Side-chain changes in a minibinder designed against staphylococcal TRAP

The target is the signal transduction protein TRAP from Staphylococcus, and the sequence used may represent one domain of it. The site is formed by two helical stretches and the loops beside them.

Target sequence: MITVIAKTNVNDMNYDKYISLTGQLVVASQAEENNVSYEHYENTSIPNAFVFVEQWKDRAALNAHVEADHFKVYWKEITQLCINEPTIQMFEDSDEISYE

Starting design, an 82-residue minibinder: SRLSPEEQREAEELIERVLREELGLSPKVASKLSRLFAQQAANGEWELIRTVLRGFAPDASPEQMAKLREAADRVREMARRN

A model of the two together, with the target as the first chain:
Amino acid sequence: MITVIAKTNVNDMNYDKYISLTGQLVVASQAEENNVSYEHYENTSIPNAFVFVEQWKDRAALNAHVEADHFKVYWKEITQLCINEPTIQMFEDSDEISYE
Amino acid sequence: SRLSPEEQREAEELIERVLREELGLSPKVASKLSRLFAQQAANGEWELIRTVLRGFAPDASPEQMAKLREAADRVREMARRN
Repeated sequence: MITVIAKTNVNDMNYDKYISLTGQLVVASQAEENNVSYEHYENTSIPNAFVFVEQWKDRAALNAHVEADHFKVYWKEITQLCINEPTIQMFEDSDEISYE
Repeated sequence: SRLSPEEQREAEELIERVLREELGLSPKVASKLSRLFAQQAANGEWELIRTVLRGFAPDASPEQMAKLREAADRVREMARRN
């Protein structure tokens, strides 16, 4: 399983367009066969700061996602709305652990 | 939104049926994409619909694409009447 954490900071003037484009990307990404989960959250304490939390079955699934035309179109437009480069972290993990 | 809630449901049902019956997409994929495509079609955004669909039906024939375009055009007309 591949986990992706992508953080964005958005220009105030671009908030509405950002929400619209990211909403469309989320729906398209969730339709991909090998997507386990794809969510987008707003930070309640830092204005215009957001995070994507994604899980993909394997590296091939993530590669198919980043090579998809819809991802390339949406991500290019989304990053143009950001005040800086998105921060992207990728983790390959095999198991969820229990809190005990 | 350019569509009323009832028009949105009608548009989603029309597009979902085409995606399942004409393009052979699974119920999950058709359901997810129909919501997205109804909004894009109402806004006249056919090229975005084509771009997204290519990721899910890369081998769609021109006839299959024409069926989806026809549904999108009906949704566009629905939105323009508002």

All complexes are computer models, and all binding outcomes are predicted from them, not measured.

One side of the target site carries Q24, V27, A28, Q30 and A31, followed by E32 in a loop, and the other carries D69, H70, V73 and Y74. In helix 2 of the starting binder, K32 hydrogen bonds to target Q30, K32 and L33 rest against target A31, L36 lies against target Q24, and Q40 hydrogen bonds to target Q24 and Y74. In helix 3, T51 contacts target D69, R54 forms a salt bridge with that aspartate, V52 meets target H70, and F56 sits against target A31, E32 and H70. Each design is made by mutating the best design so far, initially the starting binder.

Binding to the target is first assessed for the K32R variant, which is predicted to bind far less strongly than the starting design. The lysine in helix 2 touches target A31 and hydrogen bonds to target Q30, whereas the arginine variant cannot be placed reliably on the target. Arginine keeps the positive charge, so the size or geometry of its broad guanidinium group may be the difficulty.

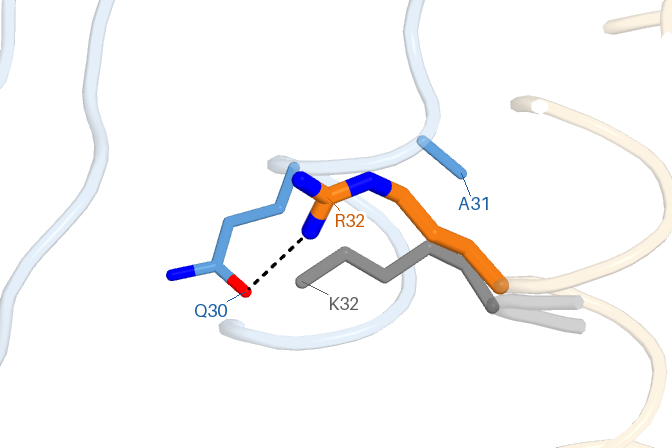
K32R beside target Q30 and A31, with the old side chain in gray, the new one in orange and target residues in blue. The close-ups each come from a single predicted structure, whose polar contacts are dashed; the discussion ignores those that don't recur across predictions.

T51H, in helix 3, is expected to weaken the complex. Threonine lies against target D69, and an imidazole ring may fit that space less well. The model gives no dependable arrangement for this design, so the contacts of the histidine are unknown.

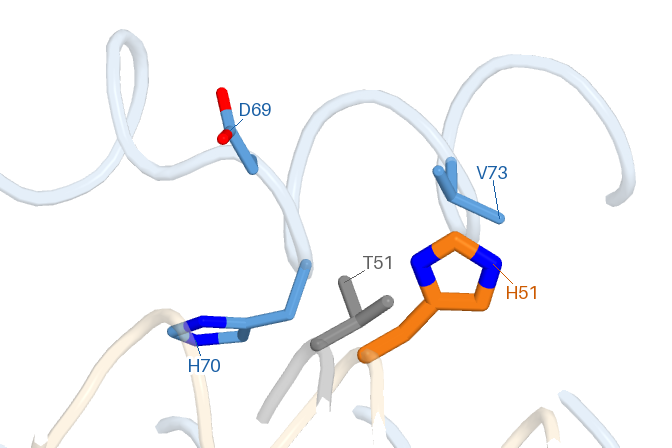
T51H with target D69, H70 and V73.

F56Y, also in helix 3, likely makes a far poorer binder than the starting design. The phenyl ring spans both sides of the site, touching target A31, E32 and H70, and with tyrosine the binding mode becomes uncertain. The only addition is a hydroxyl, which suggests that the ring tip has little room or no partner for a polar group.

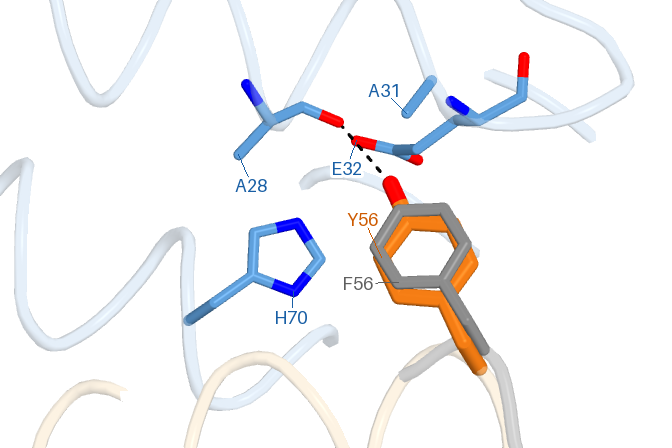
F56Y with target A28, A31, E32 and H70.

The design combining L48M with F56Y is predicted to bind far less strongly than the starting design. Binder L48, in helix 3, only grazes target Q24 and V73, and neither new side chain can be located with confidence. F56Y alone already produces a large loss. Methionine does not rescue it, and its own effect cannot be separated.

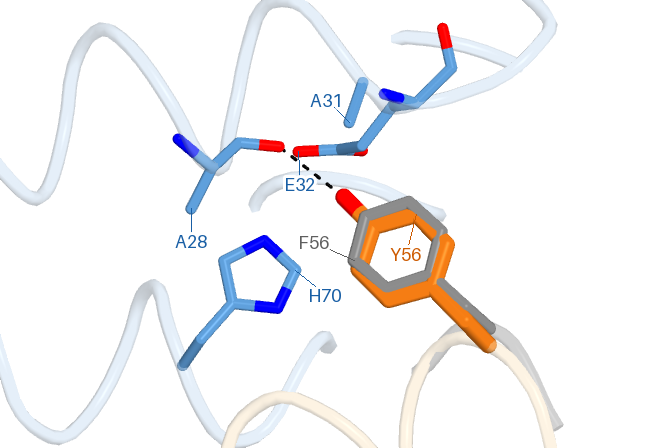
F56Y in the double mutant, with target A28, A31, E32 and H70.

K32Q is expected to weaken the complex. Glutamine could in principle hydrogen bond to target Q30 as lysine does, but it is shorter and uncharged, and no trustworthy structure emerges to show such a bond. Taken with K32R, this suggests that the position needs the particular reach and slender shape of lysine.

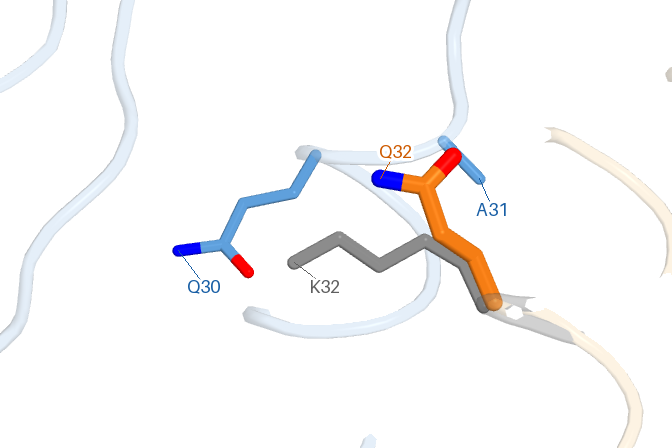
K32Q beside target Q30 and A31.

With L33Q in helix 2, the design is likely a far poorer binder than the starting one. Leucine offers a nonpolar surface to the methyl group of target A31. The variant has no well-defined placement, but a plausible cause is the cost of partly burying an amide beside a side chain that cannot hydrogen bond.

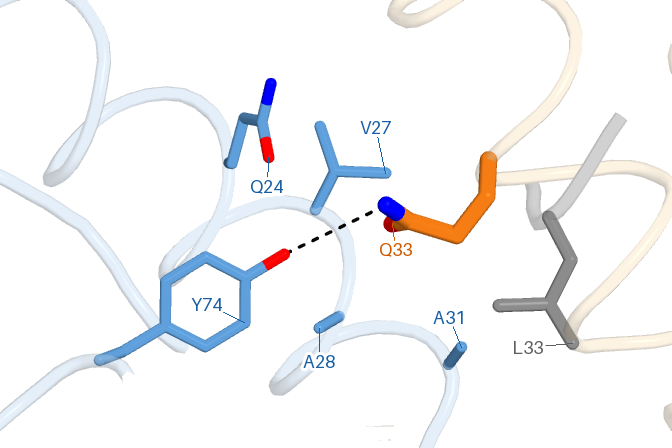
L33Q with target Q24, V27, A28, A31 and Y74.

When the F56H variant is assessed, its computed binding is far weaker than that of the starting design. Histidine keeps a flat ring but is smaller and more polar, and the model cannot establish whether it still reaches target A31, E32 and H70. As with tyrosine, aromatic character alone appears insufficient.

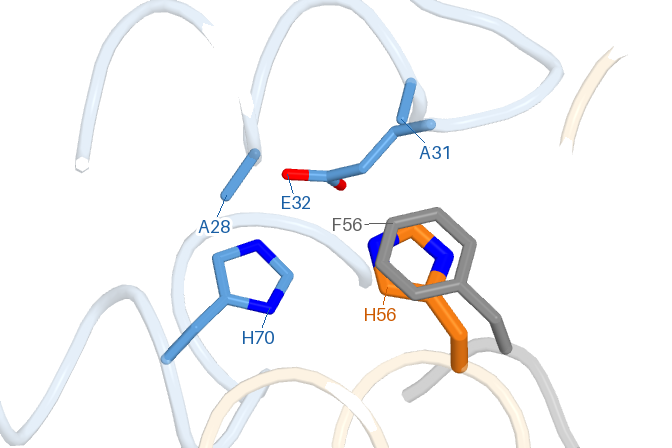
F56H among target A28, A31, E32 and H70.

Q40Y and T51R together are expected to weaken the complex greatly. The first removes the amide that hydrogen bonds to target Q24 and Y74, and the second puts a long cation where threonine meets target D69. A salt bridge might seem possible there, but the modelled complex is too uncertain to show one, and the loss cannot be assigned to either mutation.

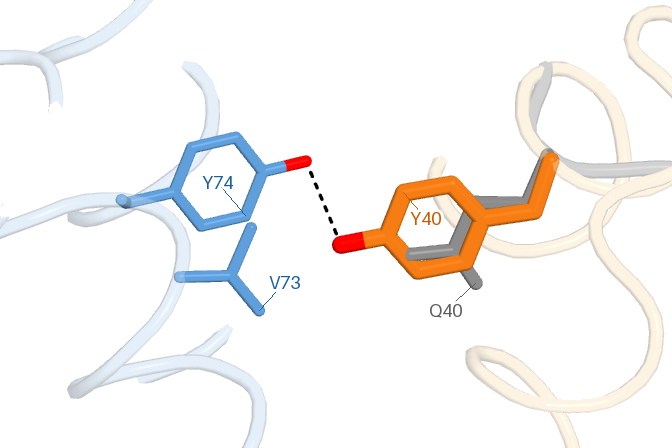
Q40Y with target V73 and Y74, the old binder superimposed on the new pose.

G55D, in helix 3, likely gives a far better binder than the starting design. Glycine makes no lasting contact with the target. Aspartate fits against target A68, D69 and H70, hydrogen bonds to the backbone of D69 and H70, and forms a further hydrogen bond with H70. Backbone NH groups near the start of a helix are good partners for a carboxylate, which may outweigh the repulsion from nearby target D69. Binder V52 also gains contact with target Y74. G55D is carried forward.

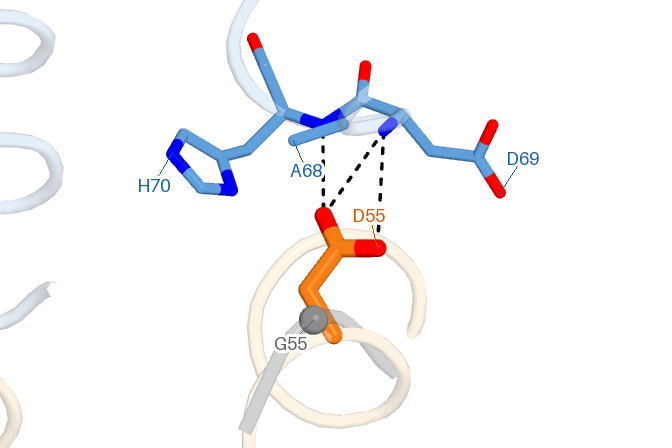
G55D with target A68, D69 and H70.

The design carrying L33G and D55H is predicted to bind far less strongly than the best design so far, and its position on the target is unresolved. Histidine removes the carboxylate that bonds to target D69 and H70. Glycine removes a leucine that now only brushes target A31, and it may also destabilize helix 2. Either change could contribute.

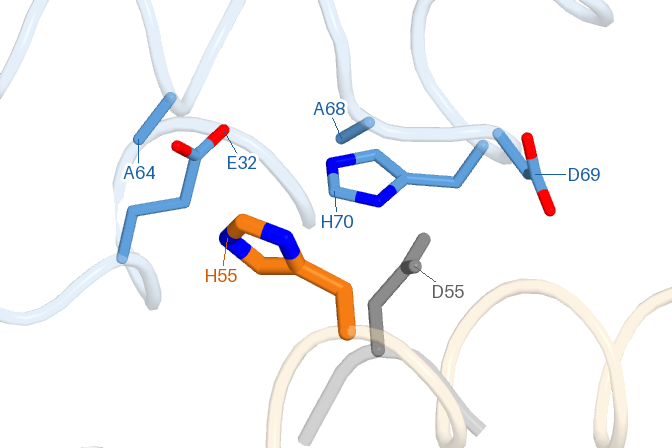
D55H with target E32, A64, A68, D69 and H70.

Q39S with T51N is expected to weaken the complex substantially. Neither glutamine nor serine at binder position 39, in helix 2, holds a contact with the target. Asparagine at 51 only skims target D69, H70 and V73, where threonine sits firmly against D69, and binder L48 and V52 both lose their packing against target Y74. Helix 3 may be seated less closely, although the mutations are not tested separately.

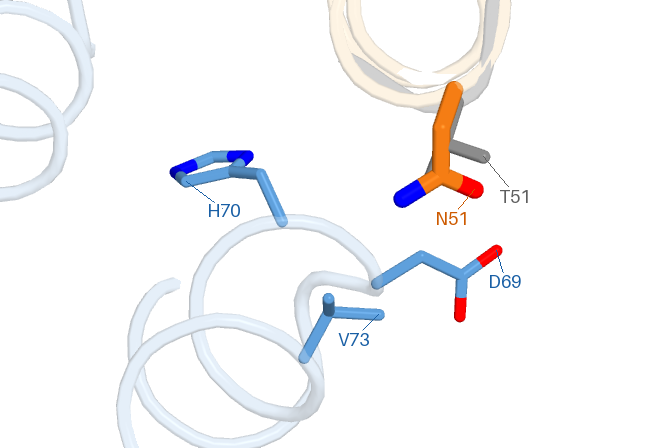
T51N with target D69, H70 and V73.

E16R and R35Q together likely make a better binder than the best design so far. Position 16, in helix 1, has no persistent target contact with either side chain. In helix 2, Q35 settles against target V27, which the arginine does not engage. This makes R35Q the more evident explanation, but an indirect or electrostatic effect of E16R remains possible. Both are carried forward.

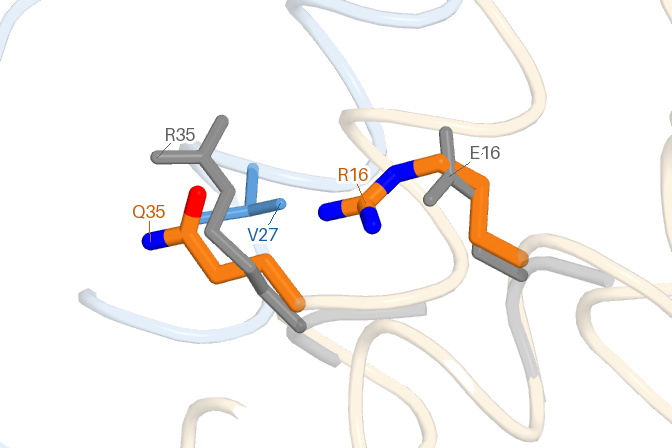
R35Q and E16R, with target V27.

For the variant with L48K and D55N, modelled binding is weaker than for the best design so far. Leucine at 48 lies against target Y74, whereas lysine makes only glancing contact with target L21, Q24, Y74 and E77. Asparagine at 55 stays against target A68 and H70 but loses the hydrogen bonds of aspartate. Binder V52 also loses target Y74, while binder L33 regains target A31. Relieving the repulsion with target D69 apparently does not make up for the combined losses.

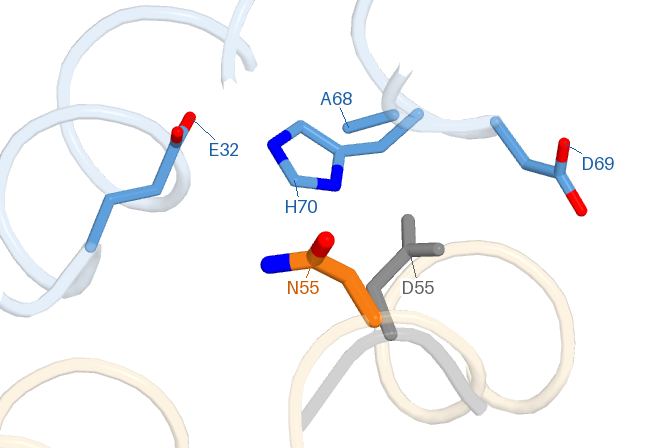
D55N with target E32, A68, D69 and H70.

F56E is expected to weaken the complex greatly. Glutamate still touches target A31 and E32, but it loses H70 and brings a negative charge close to E32. Binder L33 and T51 gain contact with target A31 and H70 respectively, and binder V52 loses target Y74. Repulsion probably adds to the loss, but the tyrosine and histidine results suggest a more general need for a nonpolar ring.

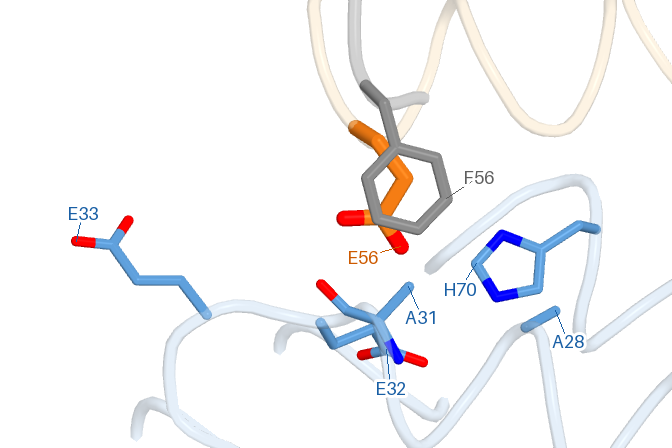
F56E with target A28, A31, E32, E33 and H70.

With E45S and D55L, the design is likely a far poorer binder than the best design so far. Binder E45, in a loop, has only marginal contact with target Q24, while leucine at 55 cannot reproduce the side-chain hydrogen bonds to target D69 and H70. Loss of the aspartate is the likelier cause, though neither a reliable structure nor a single mutant confirms it.

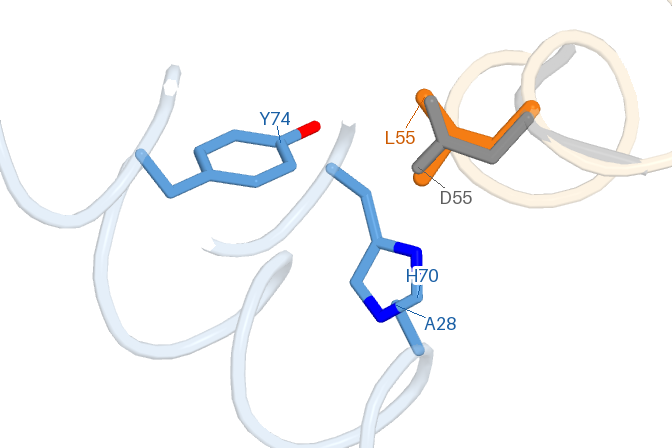
D55L with target A28, H70 and Y74, the old binder superimposed on the new pose.

The S4T variant is predicted to bind about as strongly as the best design so far. This loop position near the binder's N terminus makes no sustained target contact before or after, so an added methyl group presumably matters little. Serine is retained.

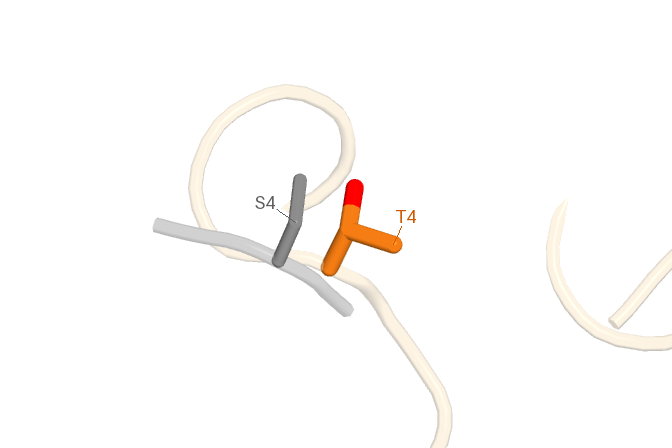
S4T, with no target residue near enough to be drawn.

K32S is expected to weaken the complex. In the best design so far, lysine runs along target V27, Q30 and A31 and hydrogen bonds to Q30. Serine scarcely reaches V27 and A31 and loses that bond, and binder L36 loses its contact with target A28. Both the hydrocarbon stem and the amino tip of lysine therefore seem useful.

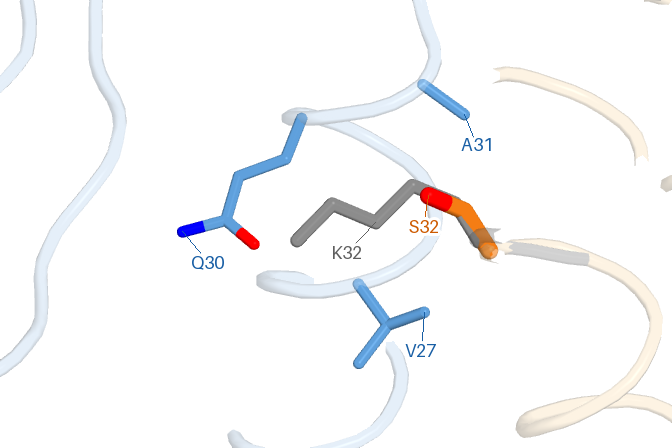
K32S with target V27, Q30 and A31.

Q39F and T51I together likely give a better binder than the best design so far. Phenylalanine at 39 lies against target Q24, a contact that glutamine lacks. Isoleucine at 51 is β-branched like threonine but larger and nonpolar, and it keeps target D69 while adding V73. Binder L33 regains target A31, and binder V52 loses target Y74. Added packing on both sides of the site is a reasonable explanation, with the share of each mutation unknown. Both are carried forward.

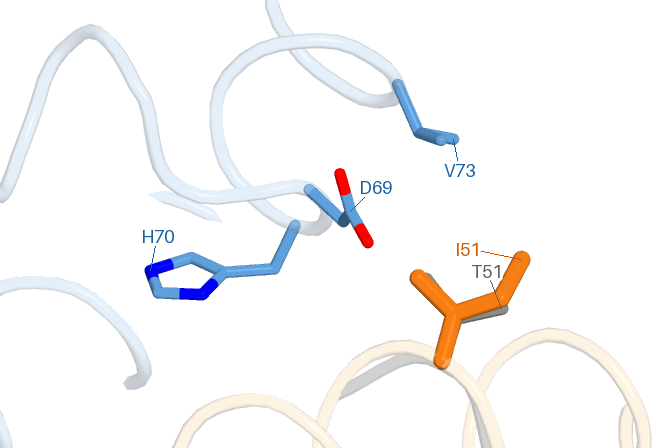
T51I with target D69, H70 and V73.

Assessed against the best design so far, the L33V variant is predicted to bind less strongly. Leucine rests on target A31, which the shorter valine hardly reaches, and valine is also less favorable in a helix. A salt bridge appears between binder R54 and target D69 but evidently does not compensate, so leucine stays.

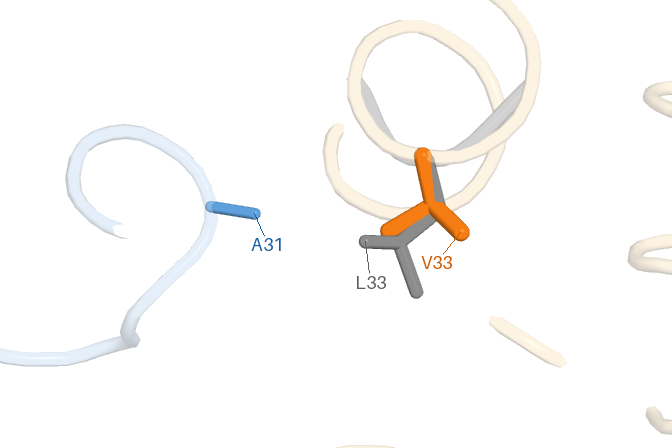
L33V beside target A31.

The best design overall carries E16R, R35Q, Q39F, T51I and G55D. It is predicted to bind far more strongly than the starting design, and its interface is modelled with confidence.

Final sequence: SRLSPEEQREAEELIRRVLREELGLSPKVASKLSQLFAFQAANGEWELIRIVLRDFAPDASPEQMAKLREAADRVREMARRN

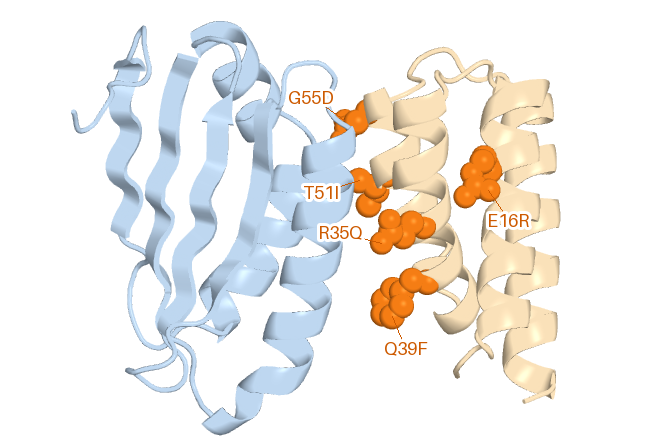
The final complex, with the target in pale blue, the binder in pale orange and the side chains that differ from the start as orange spheres.

The predictions favor a binder that engages both sides of the site with helices 2 and 3. In helix 3, they favor aspartate at 55, the only mutation that improves modelled binding on its own, hydrogen bonded to the backbone of target D69 and H70. Next to it, they favor phenylalanine at 56 against target A31, E32 and H70. In helix 2, they favor lysine at 32 reaching target Q30 and leucine at 33 against target A31. Binder L36, Q40 and V52 complete the interface, although none is tested alone. Binder Q35, F39 and I51 add packing against target V27, Q24 and V73 respectively, with support only from paired mutations.

The predictions disfavor polar or charged replacements for binder F56, even tyrosine, as well as shorter or polar side chains at 33 and arginine, glutamine or serine at 32. Every design that gives up D55 also has weaker predicted binding, though each carries a second mutation. A nearby like charge is thus a poor guide on its own: a carboxylate is favored at 55, where it finds backbone hydrogen bonds, and disfavored at 56, where it replaces nonpolar packing.